# Nanobody substitutions against a formylmethanofuran dehydrogenase subunit E domain

The target is a formylmethanofuran dehydrogenase subunit E domain-containing protein from Thermoproteota.

Target sequence: MSYLTFEDAVRFHGHIGPYLAIGYRAGTLARNVLKPRDIYDMYAEIHVPLKRPYTCIADGVQCSTSCTLGKLNIKLIDSNELSISFFCKSSNRKLVLRVKEFIIDEISRIGNLEKAAKYIMSLSPDELFDIANYLAST

Starting nanobody, numbered sequentially like the target: DVQLQESGGGLVQAGGSLRLSCAASGSDLSDDVVGWWRQAPGKEREFVARIIDENNTDLADSVKGRFTISIDSAENTLALQMNRLKPEDTAVYYCFAVEYGIYWGQGTQVTVSS

A model of the two together, with the target as the first chain:
């Protein structure tokens, strides 16, 4: 099973941007940590303010995980935070990724959308997220 | 597409200096986010330095004050100047460039003897 590349995500989304990159990175990490058995084994909840550019995280998550609106295994939830939760059914595990606050400041400081996106793609997961991993429903 | 070739590694005594170079083809490094990671034997690859743009660079805490990263736009090369080298700097050094994906060189060995 092959997932879409970040280049594919840019084509899907229509332009390169840092929040697309954040979503793409979140989903890539979730795949690597949770190791879903197939494209139906994972569910994503995206907690962001329901406005651009924050909602662009959802496009990145869809591309990196195949959690999609059409498969009903992704949900966008209005929130004052920037976090993405992933649940893997086969392992009963949950991963919560919270975007570190300084990342938002750095995106603003960089300014240029292409450079900011490339910056996000260059980070380690620990630089980008506060990461929490649990057994779900226990 | 993007191809990266490292050079400049070798054996050096503690306290010494080396300059690593990374030649790029298929991409203009000044338009990318570029940098260096390293991997010591038996360890995970770790971040060393990156250039976001001419006003924004990041260095790992372990190398701040000792390493300098730069781009030569005319030659389309990325450099890492490494001063006051320590044995713990011993690793394979990989350059990277981020265009739409992440591209890596094959690595160059740096060995710092005490």
């Amino acid at each position: 099973m092959s997932y879409l590349t970040f280049e594919d995500a840019v084509r899907f989304h229509g332009h390169i941007g840092p929040y697309l990159a954040i979503g793409y990175r979140a989903g890539t990490l979730a795949r690597n940590v949770l190791k879903p058995r197939d494209i139906y084994d994972m569910y994503a909840e995206i907690h962001v303010p329901l406005k651009r550019p924050y909602t662009c995280i959802a496009d990145g998550v869809q591309c990196s995980t195949s959690c999609t609106l059409g498969k009903l295994n992704i949900k966008l939830i209005d929130s004052n935070e920037l976090s993405i939760s992933f649940f893997c059914k086969s392992s009963n595990r949950k991963l919560v990724l919270r975007v570190k606050e300084f990342i938002i400041d750095e995106i603003s400081r960089i300014g240029n959308l292409e450079k900011a996106a490339k910056y996000i793609m260059s980070l380690s997961p620990d630089e980008l997220f506060d990461i929490a991993n649990y057994l779900a429903s226990t | 597409d993007v191809q990266l070739q490292e050079s400049g590694g070798g054996l050096v005594q503690a306290g010494g200096s080396l300059r690593l170079s990374c030649a790029a083809s298929g991409s203009d490094l000044s338009d990318d986010v570029v940098g260096w990671w390293r991997q010591a034997p038996g360890k995970e690859r770790e971040f060393v330095a990156r250039i976001i743009d001419e006003n924004n660079t990041d260095l790992a805490d372990s190398v701040k004050g000792r390493f300098t990263i730069s781009i030569d736009s005319a030659e389309n090369t990325l450099a890492l100047q490494m001063n006051r080298l320590k044995p713990e700097d011993t690793a394979v050094y990989y350059c990277f460039a981020v265009e739409y994906g992440i591209y890596w060189g094959q690595g160059t060995q740096v060995t710092v003897s005490s």

All structures and binding effects described here were computed, and none should be taken as an experimental finding.

## 1. Asp53 to Thr

Changing Asp53 to Thr in the nanobody's CDR2 had an unfavorable predicted effect on binding. The aspartate had only grazed the target's Lys115, and threonine made no lasting contact. Losing a negative charge near a lysine may have cost something, though so faint a contact was thin evidence. The starting design remained the baseline.

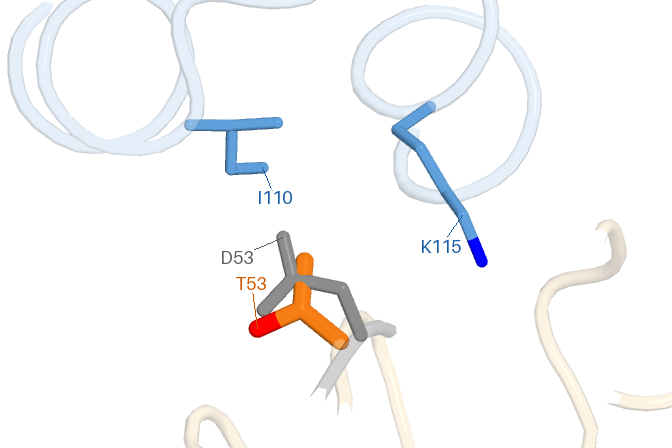
Asp53 to Thr near the target's Ile110 and Lys115, with the old side chain gray, the new one orange and target residues blue. Each close-up shows one of several predicted models, with close polar atoms joined by dashes; the text goes by what most predictions agree on, which may be fewer bonds.

## 2. Val33 to Tyr and Asp58 to Leu

With Val33 to Tyr in CDR1 and Asp58 to Leu in CDR2, the modelled complex was far weaker than the baseline. Val33 had rested against the target's Lys118 and Tyr119, while Asp58 had brushed Tyr119. The variant could not be placed reliably on the target. A tyrosine ring might have been too large for the valine's space, but the substitutions were not tested separately. Both were dropped.

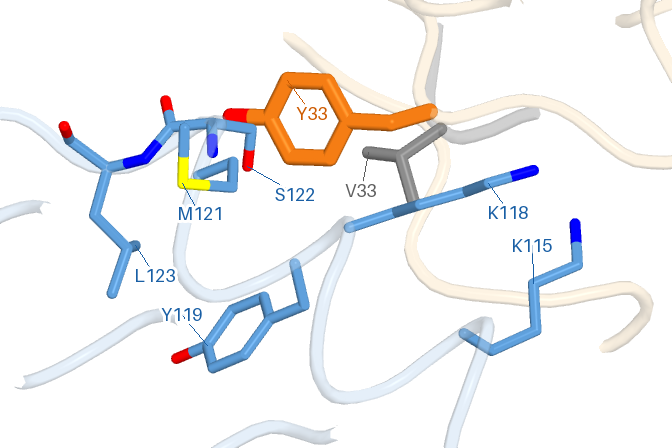
Val33 to Tyr, overlaid on the baseline pose, among target residues including Lys115, Lys118 and Tyr119.

## 3. Ile52 to Val

The Ile52 to Val variant, in CDR2, was essentially unchanged in predicted binding. Like isoleucine, valine packed against the target's Ile110 and Tyr119 and kept a backbone hydrogen bond to Lys115. This hydrophobic patch apparently accepted a branched side chain one carbon shorter. With nothing gained, the baseline kept Ile52.

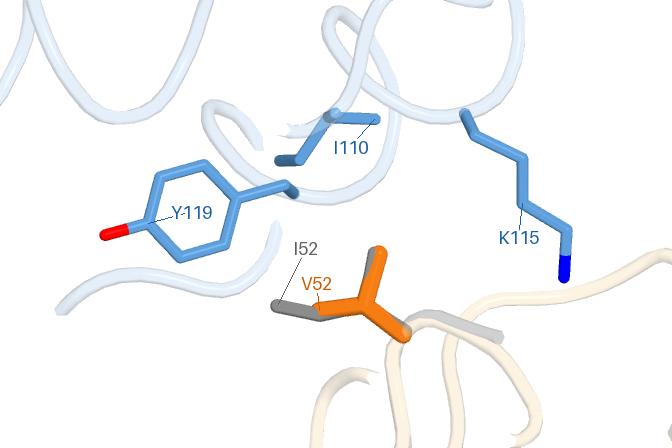
Ile52 to Val beside the target's Ile110, Lys115 and Tyr119.

## 4. Tyr100 to Lys

Substituting Tyr100 to Lys in CDR3 had no appreciable effect on computed binding. The ring had lain against the target's Glu7, Val10 and Ile16, whereas lysine reached only Glu7. Perhaps a positive charge near the glutamate offset the lost packing, although no salt bridge appeared, or perhaps that packing contributed little. Tyr100 stayed.

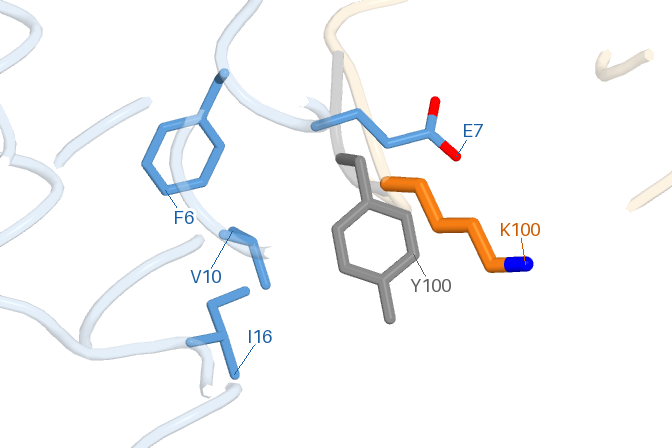
Tyr100 to Lys with the target's Phe6, Glu7, Val10 and Ile16.

## 5. Val98 to Thr

With Val98 to Thr in CDR3, the nanobody was predicted to bind less tightly than the baseline. Valine had packed against the target's Lys118 and Ser122, but threonine only skimmed these and Met121. The two side chains are nearly the same shape, so the likely cost was a hydroxyl where a methyl group had suited the surface. Valine was retained.

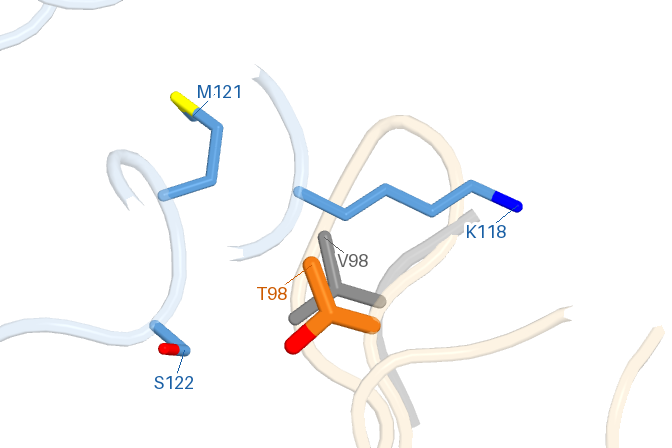
Val98 to Thr facing the target's Lys118, Met121 and Ser122.

## 6. Asp58 to Gln and Glu99 to Ala

Combining Asp58 to Gln in CDR2 with Glu99 to Ala in CDR3 improved predicted binding. Where aspartate had just touched the target's Tyr119, the longer, neutral glutamine packed against it and hydrogen-bonded to the target's Glu106. An amide can donate a hydrogen bond to a carboxylate that aspartate would repel.

Ala99, like the glutamate before it, only grazed the target's Lys118, and the nanobody's Tyr100 lost its contact with Val10. Gln58 offered the more visible explanation, but neither substitution was isolated. The pair entered the baseline together.

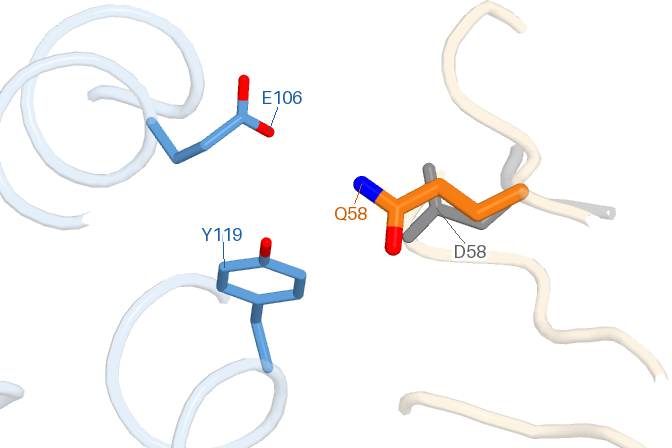
Asp58 to Gln beside the target's Glu106 and Tyr119.

## 7. Arg50 to Lys and Val98 to Gln

The joint effect of Arg50 to Lys in CDR2 and Val98 to Gln in CDR3 was strongly unfavorable for predicted binding. On the target, Arg50 had packed against Tyr119, hydrogen-bonded to Ser122 and its backbone, and formed a salt bridge with Glu127. Val98 had sat against Lys118, Met121 and Ser122.

No dependable binding geometry emerged for the variant. Lysine keeps the charge but lacks arginine's broad hydrogen-bonding group, and glutamine is larger and more polar than valine. Either could have been responsible, and neither was kept.

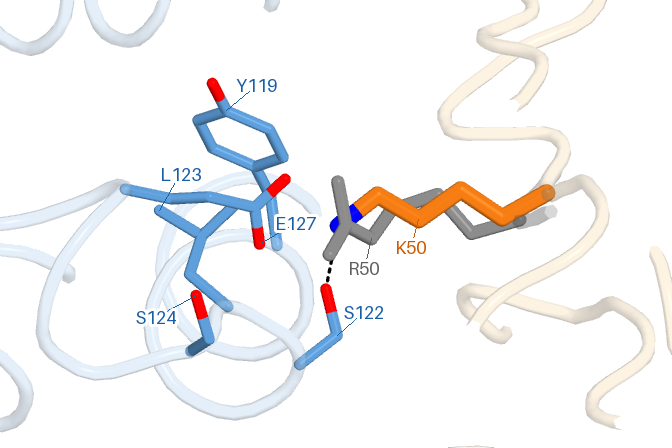
Arg50 to Lys among target residues including Tyr119, Ser122 and Glu127.

## 8. Asn56 to Asp

With Asn56 to Asp in CDR2, the computed complex was tighter than the baseline. Asparagine had made only glancing contact with the target's Ile110, whereas aspartate formed a salt bridge with its Arg109. Since the size hardly changed, the added charge was the probable source of the gain. Asp56 was carried forward.

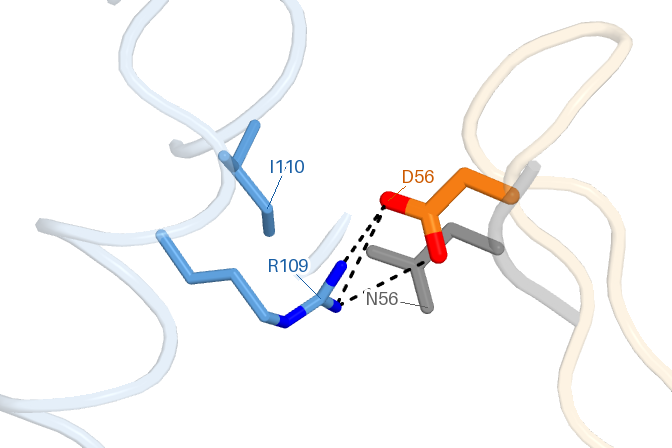
Asn56 to Asp next to the target's Arg109 and Ile110.

## 9. Asp53 to Thr on the updated baseline

This time, Asp53 to Thr left predicted binding about where it was. Once again the slight contact with the target's Lys115 disappeared. The contacts did not explain why the same loss had been costly in design 1, so the effect may have depended on the surrounding sequence. The baseline kept Asp53.

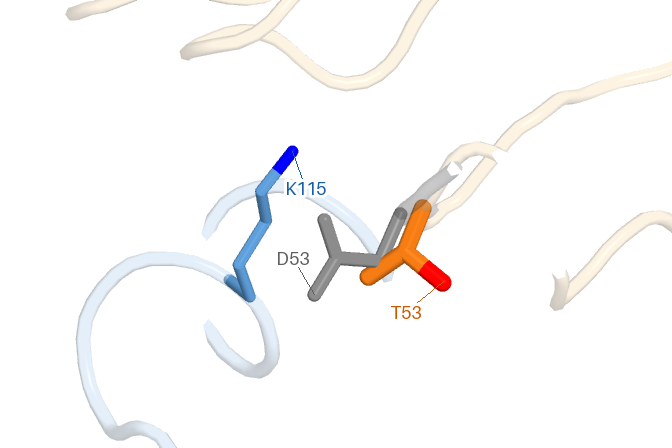
Asp53 to Thr near the target's Lys115.

## 10. Arg50 to Glu

Changing Arg50 to Glu had a severely unfavorable effect on modelled binding. Arginine had engaged the target's Tyr119, Ser122 and Glu127, and without it the nanobody found no convincing placement. In the baseline arrangement, glutamate would have faced Glu127 with a like charge and could not have donated a hydrogen bond to Ser122. The substitution was discarded.

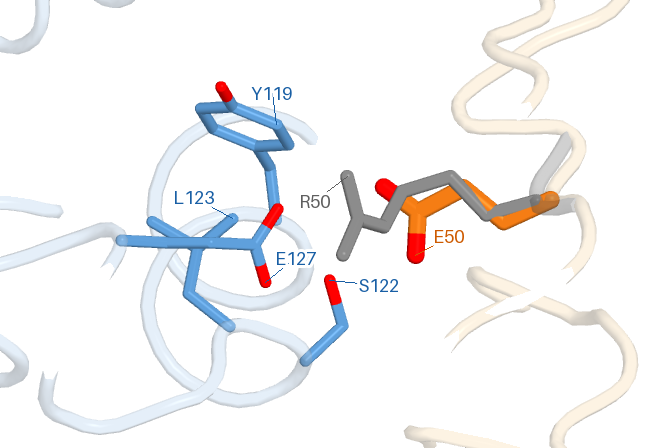
Arg50 to Glu, overlaid on the baseline pose, with the target's Tyr119, Ser122, Leu123 and Glu127.

## 11. Ile52 to Val and Val98 to Thr

A nanobody carrying both Ile52 to Val and Val98 to Thr was expected to bind less tightly than the baseline. Val52 preserved the isoleucine's contacts and added packing against the target's Lys115, while Thr98 still met its Lys118, Met121 and Ser122. Elsewhere, the nanobody's Asp56 came close to the like-charged Glu106 of the target. Designs 3 and 5 pointed to threonine as the likelier cause, though they used an earlier baseline. Neither substitution was adopted.

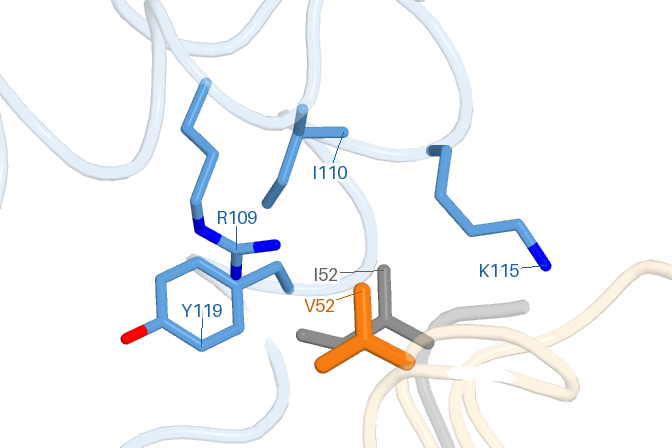
Ile52 to Val with the target's Arg109, Ile110, Lys115 and Tyr119.

## 12. Arg50 to Ile

The Arg50 to Ile variant was greatly impaired in predicted binding. Its position on the target was too uncertain to assign contacts. Isoleucine could replace neither the hydrogen bond to the target's Ser122 nor the salt bridge with Glu127. Since it brought no negative charge, repulsion could not be the whole explanation at this position, and arginine's own interactions seemed to be needed. Arg50 remained.

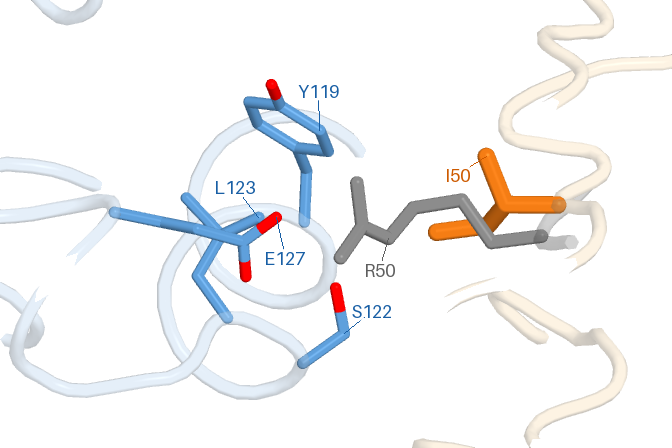
Arg50 to Ile beside the target's Tyr119, Ser122, Leu123 and Glu127.

## 13. Asp56 to Gln

The computed effect of Asp56 to Gln on binding was unfavorable. Glutamine still reached the target's Arg109, but a neutral hydrogen bond replaced the salt bridge. Aspartate had now outperformed both amides here, which supported charge pairing as the useful feature. It stayed in the baseline.

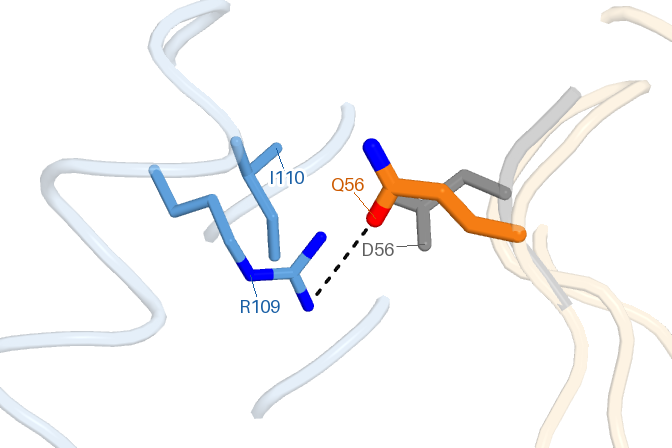
Asp56 to Gln next to the target's Arg109 and Ile110.

## 14. Ser30 to His

With Ser30 to His in CDR1, the nanobody was predicted to bind about as tightly as the baseline. Both residues hydrogen-bonded to the target's Lys115 through the backbone, and the histidine ring added no contact. The side chain therefore seemed to matter little, and serine was kept.

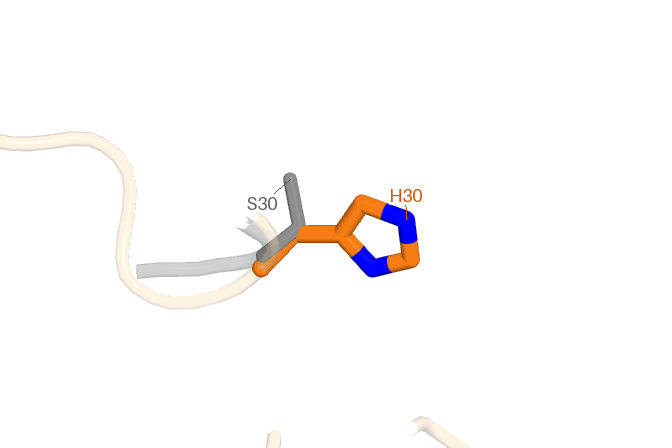
Ser30 to His, with no target residue near enough to be drawn.

## 15. Gly101 to Asp

The Gly101 to Asp variant, in CDR3, showed improved binding in the model. Glycine had made no steady contact, while aspartate packed against the target's Phe6 and hydrogen-bonded to the backbone of Phe6 and Glu7. These residues begin a helix, where exposed backbone NH groups make good partners for a carboxylate. That capping arrangement plausibly outweighed the nearby negative charge of Glu7.

The nanobody's Ala99 also gained a backbone hydrogen bond to the target's Lys118, and Tyr100 recovered its contact with Val10, suggesting that the loop had settled more closely. This design became the baseline.

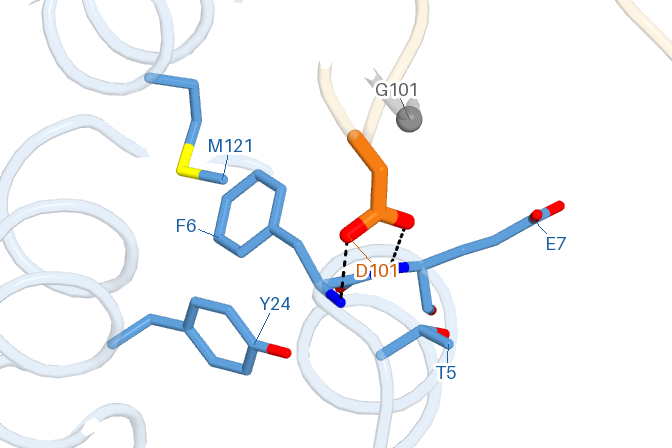
Gly101 to Asp with the target's Thr5, Phe6, Glu7, Tyr24 and Met121.

## 16. Asp32 to Tyr and Asp56 to Phe

Together, Asp32 to Tyr in CDR1 and Asp56 to Phe in CDR2 had an unfavorable effect on predicted binding. Asp32 had formed a salt bridge with the target's Lys118 and a backbone hydrogen bond to Lys115, but tyrosine held no stable contact. Phe56 traded the salt bridge with the target's Arg109 for packing against Arg109 and Ile110.

The nanobody's Ser30 and Ile52 also lost their backbone bonds to Lys115, and Val33 left Tyr119. New contacts from its Gln58 to Tyr119 and Tyr100 to Phe6 evidently did not compensate. The cost could not be divided between the substitutions, and both aspartates were retained.

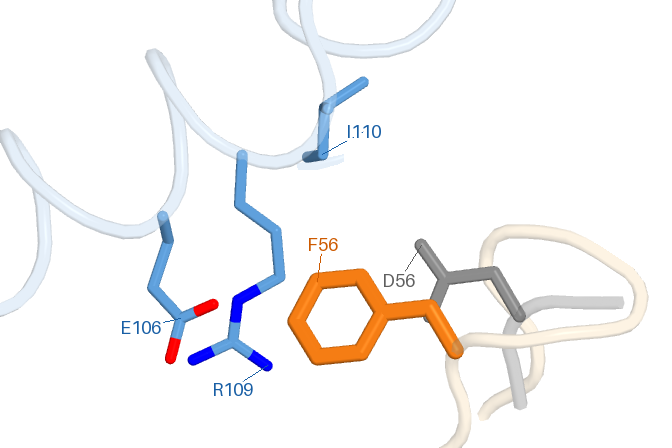
Asp56 to Phe near the target's Glu106, Arg109 and Ile110.

## 17. Val98 to Thr alongside Asp101

With Val98 to Thr on this baseline, the modelled complex was again weaker. Threonine kept the packing against the target's Lys118 and Met121 but lost Ser122. The nanobody's Ala99 also lost its bond to Lys118, and Asp101 gave up its packing on Phe6 and its bond to the Glu7 backbone. Valine, which stayed, appeared to help position the rest of CDR3.

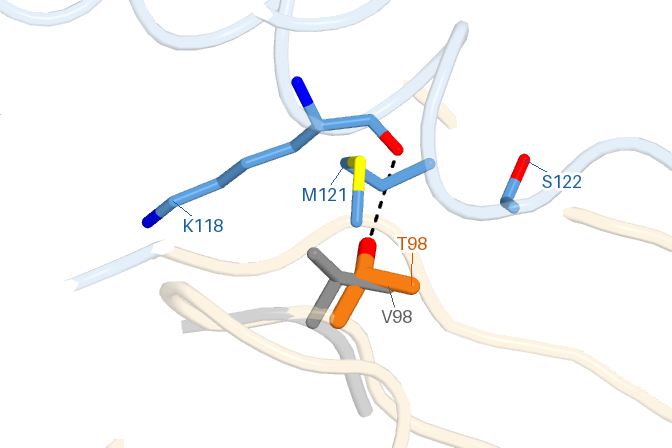
Val98 to Thr against the target's Lys118, Met121 and Ser122.

## 18. Phe96 to Ile and Tyr100 to Trp

The variant with Phe96 to Ile and Tyr100 to Trp, both in CDR3, was impaired in predicted binding. Ile96 still packed against the target's Ser122, but Trp100 kept only Glu7, losing Val10 and Ile16. Ala99 and Asp101 shed the same contacts as in design 17.

New contacts joined the nanobody's Trp37, Arg50 and Ile102 to the target's Leu123, Ser122 backbone and Met121, respectively. CDR3 had probably shifted, though neither substitution could be blamed individually. The baseline was unchanged.

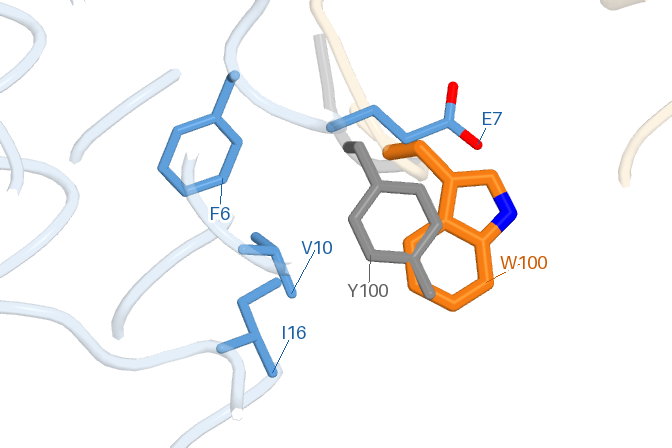
Tyr100 to Trp with the target's Phe6, Glu7, Val10 and Ile16.

## The final nanobody

Design 15 was the best overall, combining Asn56 to Asp, Asp58 to Gln, Glu99 to Ala and Gly101 to Asp. Its predicted binding was far better than that of the starting nanobody, and its interface was modelled with confidence.

Final sequence: DVQLQESGGGLVQAGGSLRLSCAASGSDLSDDVVGWWRQAPGKEREFVARIIDENDTQLADSVKGRFTISIDSAENTLALQMNRLKPEDTAVYYCFAVAYDIYWGQGTQVTVSS

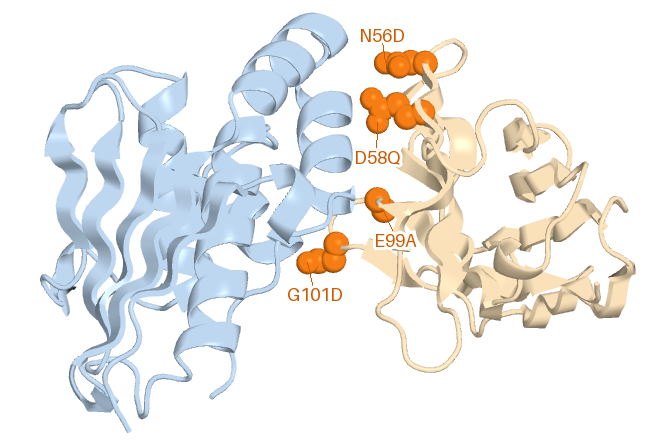
The final complex, with the target pale blue, the nanobody pale orange and the substituted side chains shown as orange spheres.

## What this target wants from a binder

The predictions favored a nanobody anchored on the target's helical stretch from Lys115 to Ser122. Arg50, linking Ser122 and Glu127, appeared essential. Around it, the favored design had compact hydrophobic side chains: Val33, Val98, and Ile or Val at 52. Phe96 and the framework's Trp37 added packing at the target's Ser122 and Ser124, while backbone hydrogen bonds from CDR1 engaged its Lys115 and Lys118.

The models also favored carboxylates with specific partners, with Asp56 at the target's Arg109 and Asp101 at the helix start formed by Phe6 and Glu7. Asp32 paired with the target's Lys118 and Gln58 with its Glu106, although neither was tested alone and Gln58 arrived together with Ala99. Position 30 tolerated histidine, and position 100 tolerated lysine on the starting design.

The predictions argued against replacing Arg50, putting a polar side chain at 98, or neutralizing Asp56. Larger aromatics at 32, 33, 56 and 100 also accompanied losses, but only in paired substitutions, so that warning was less certain.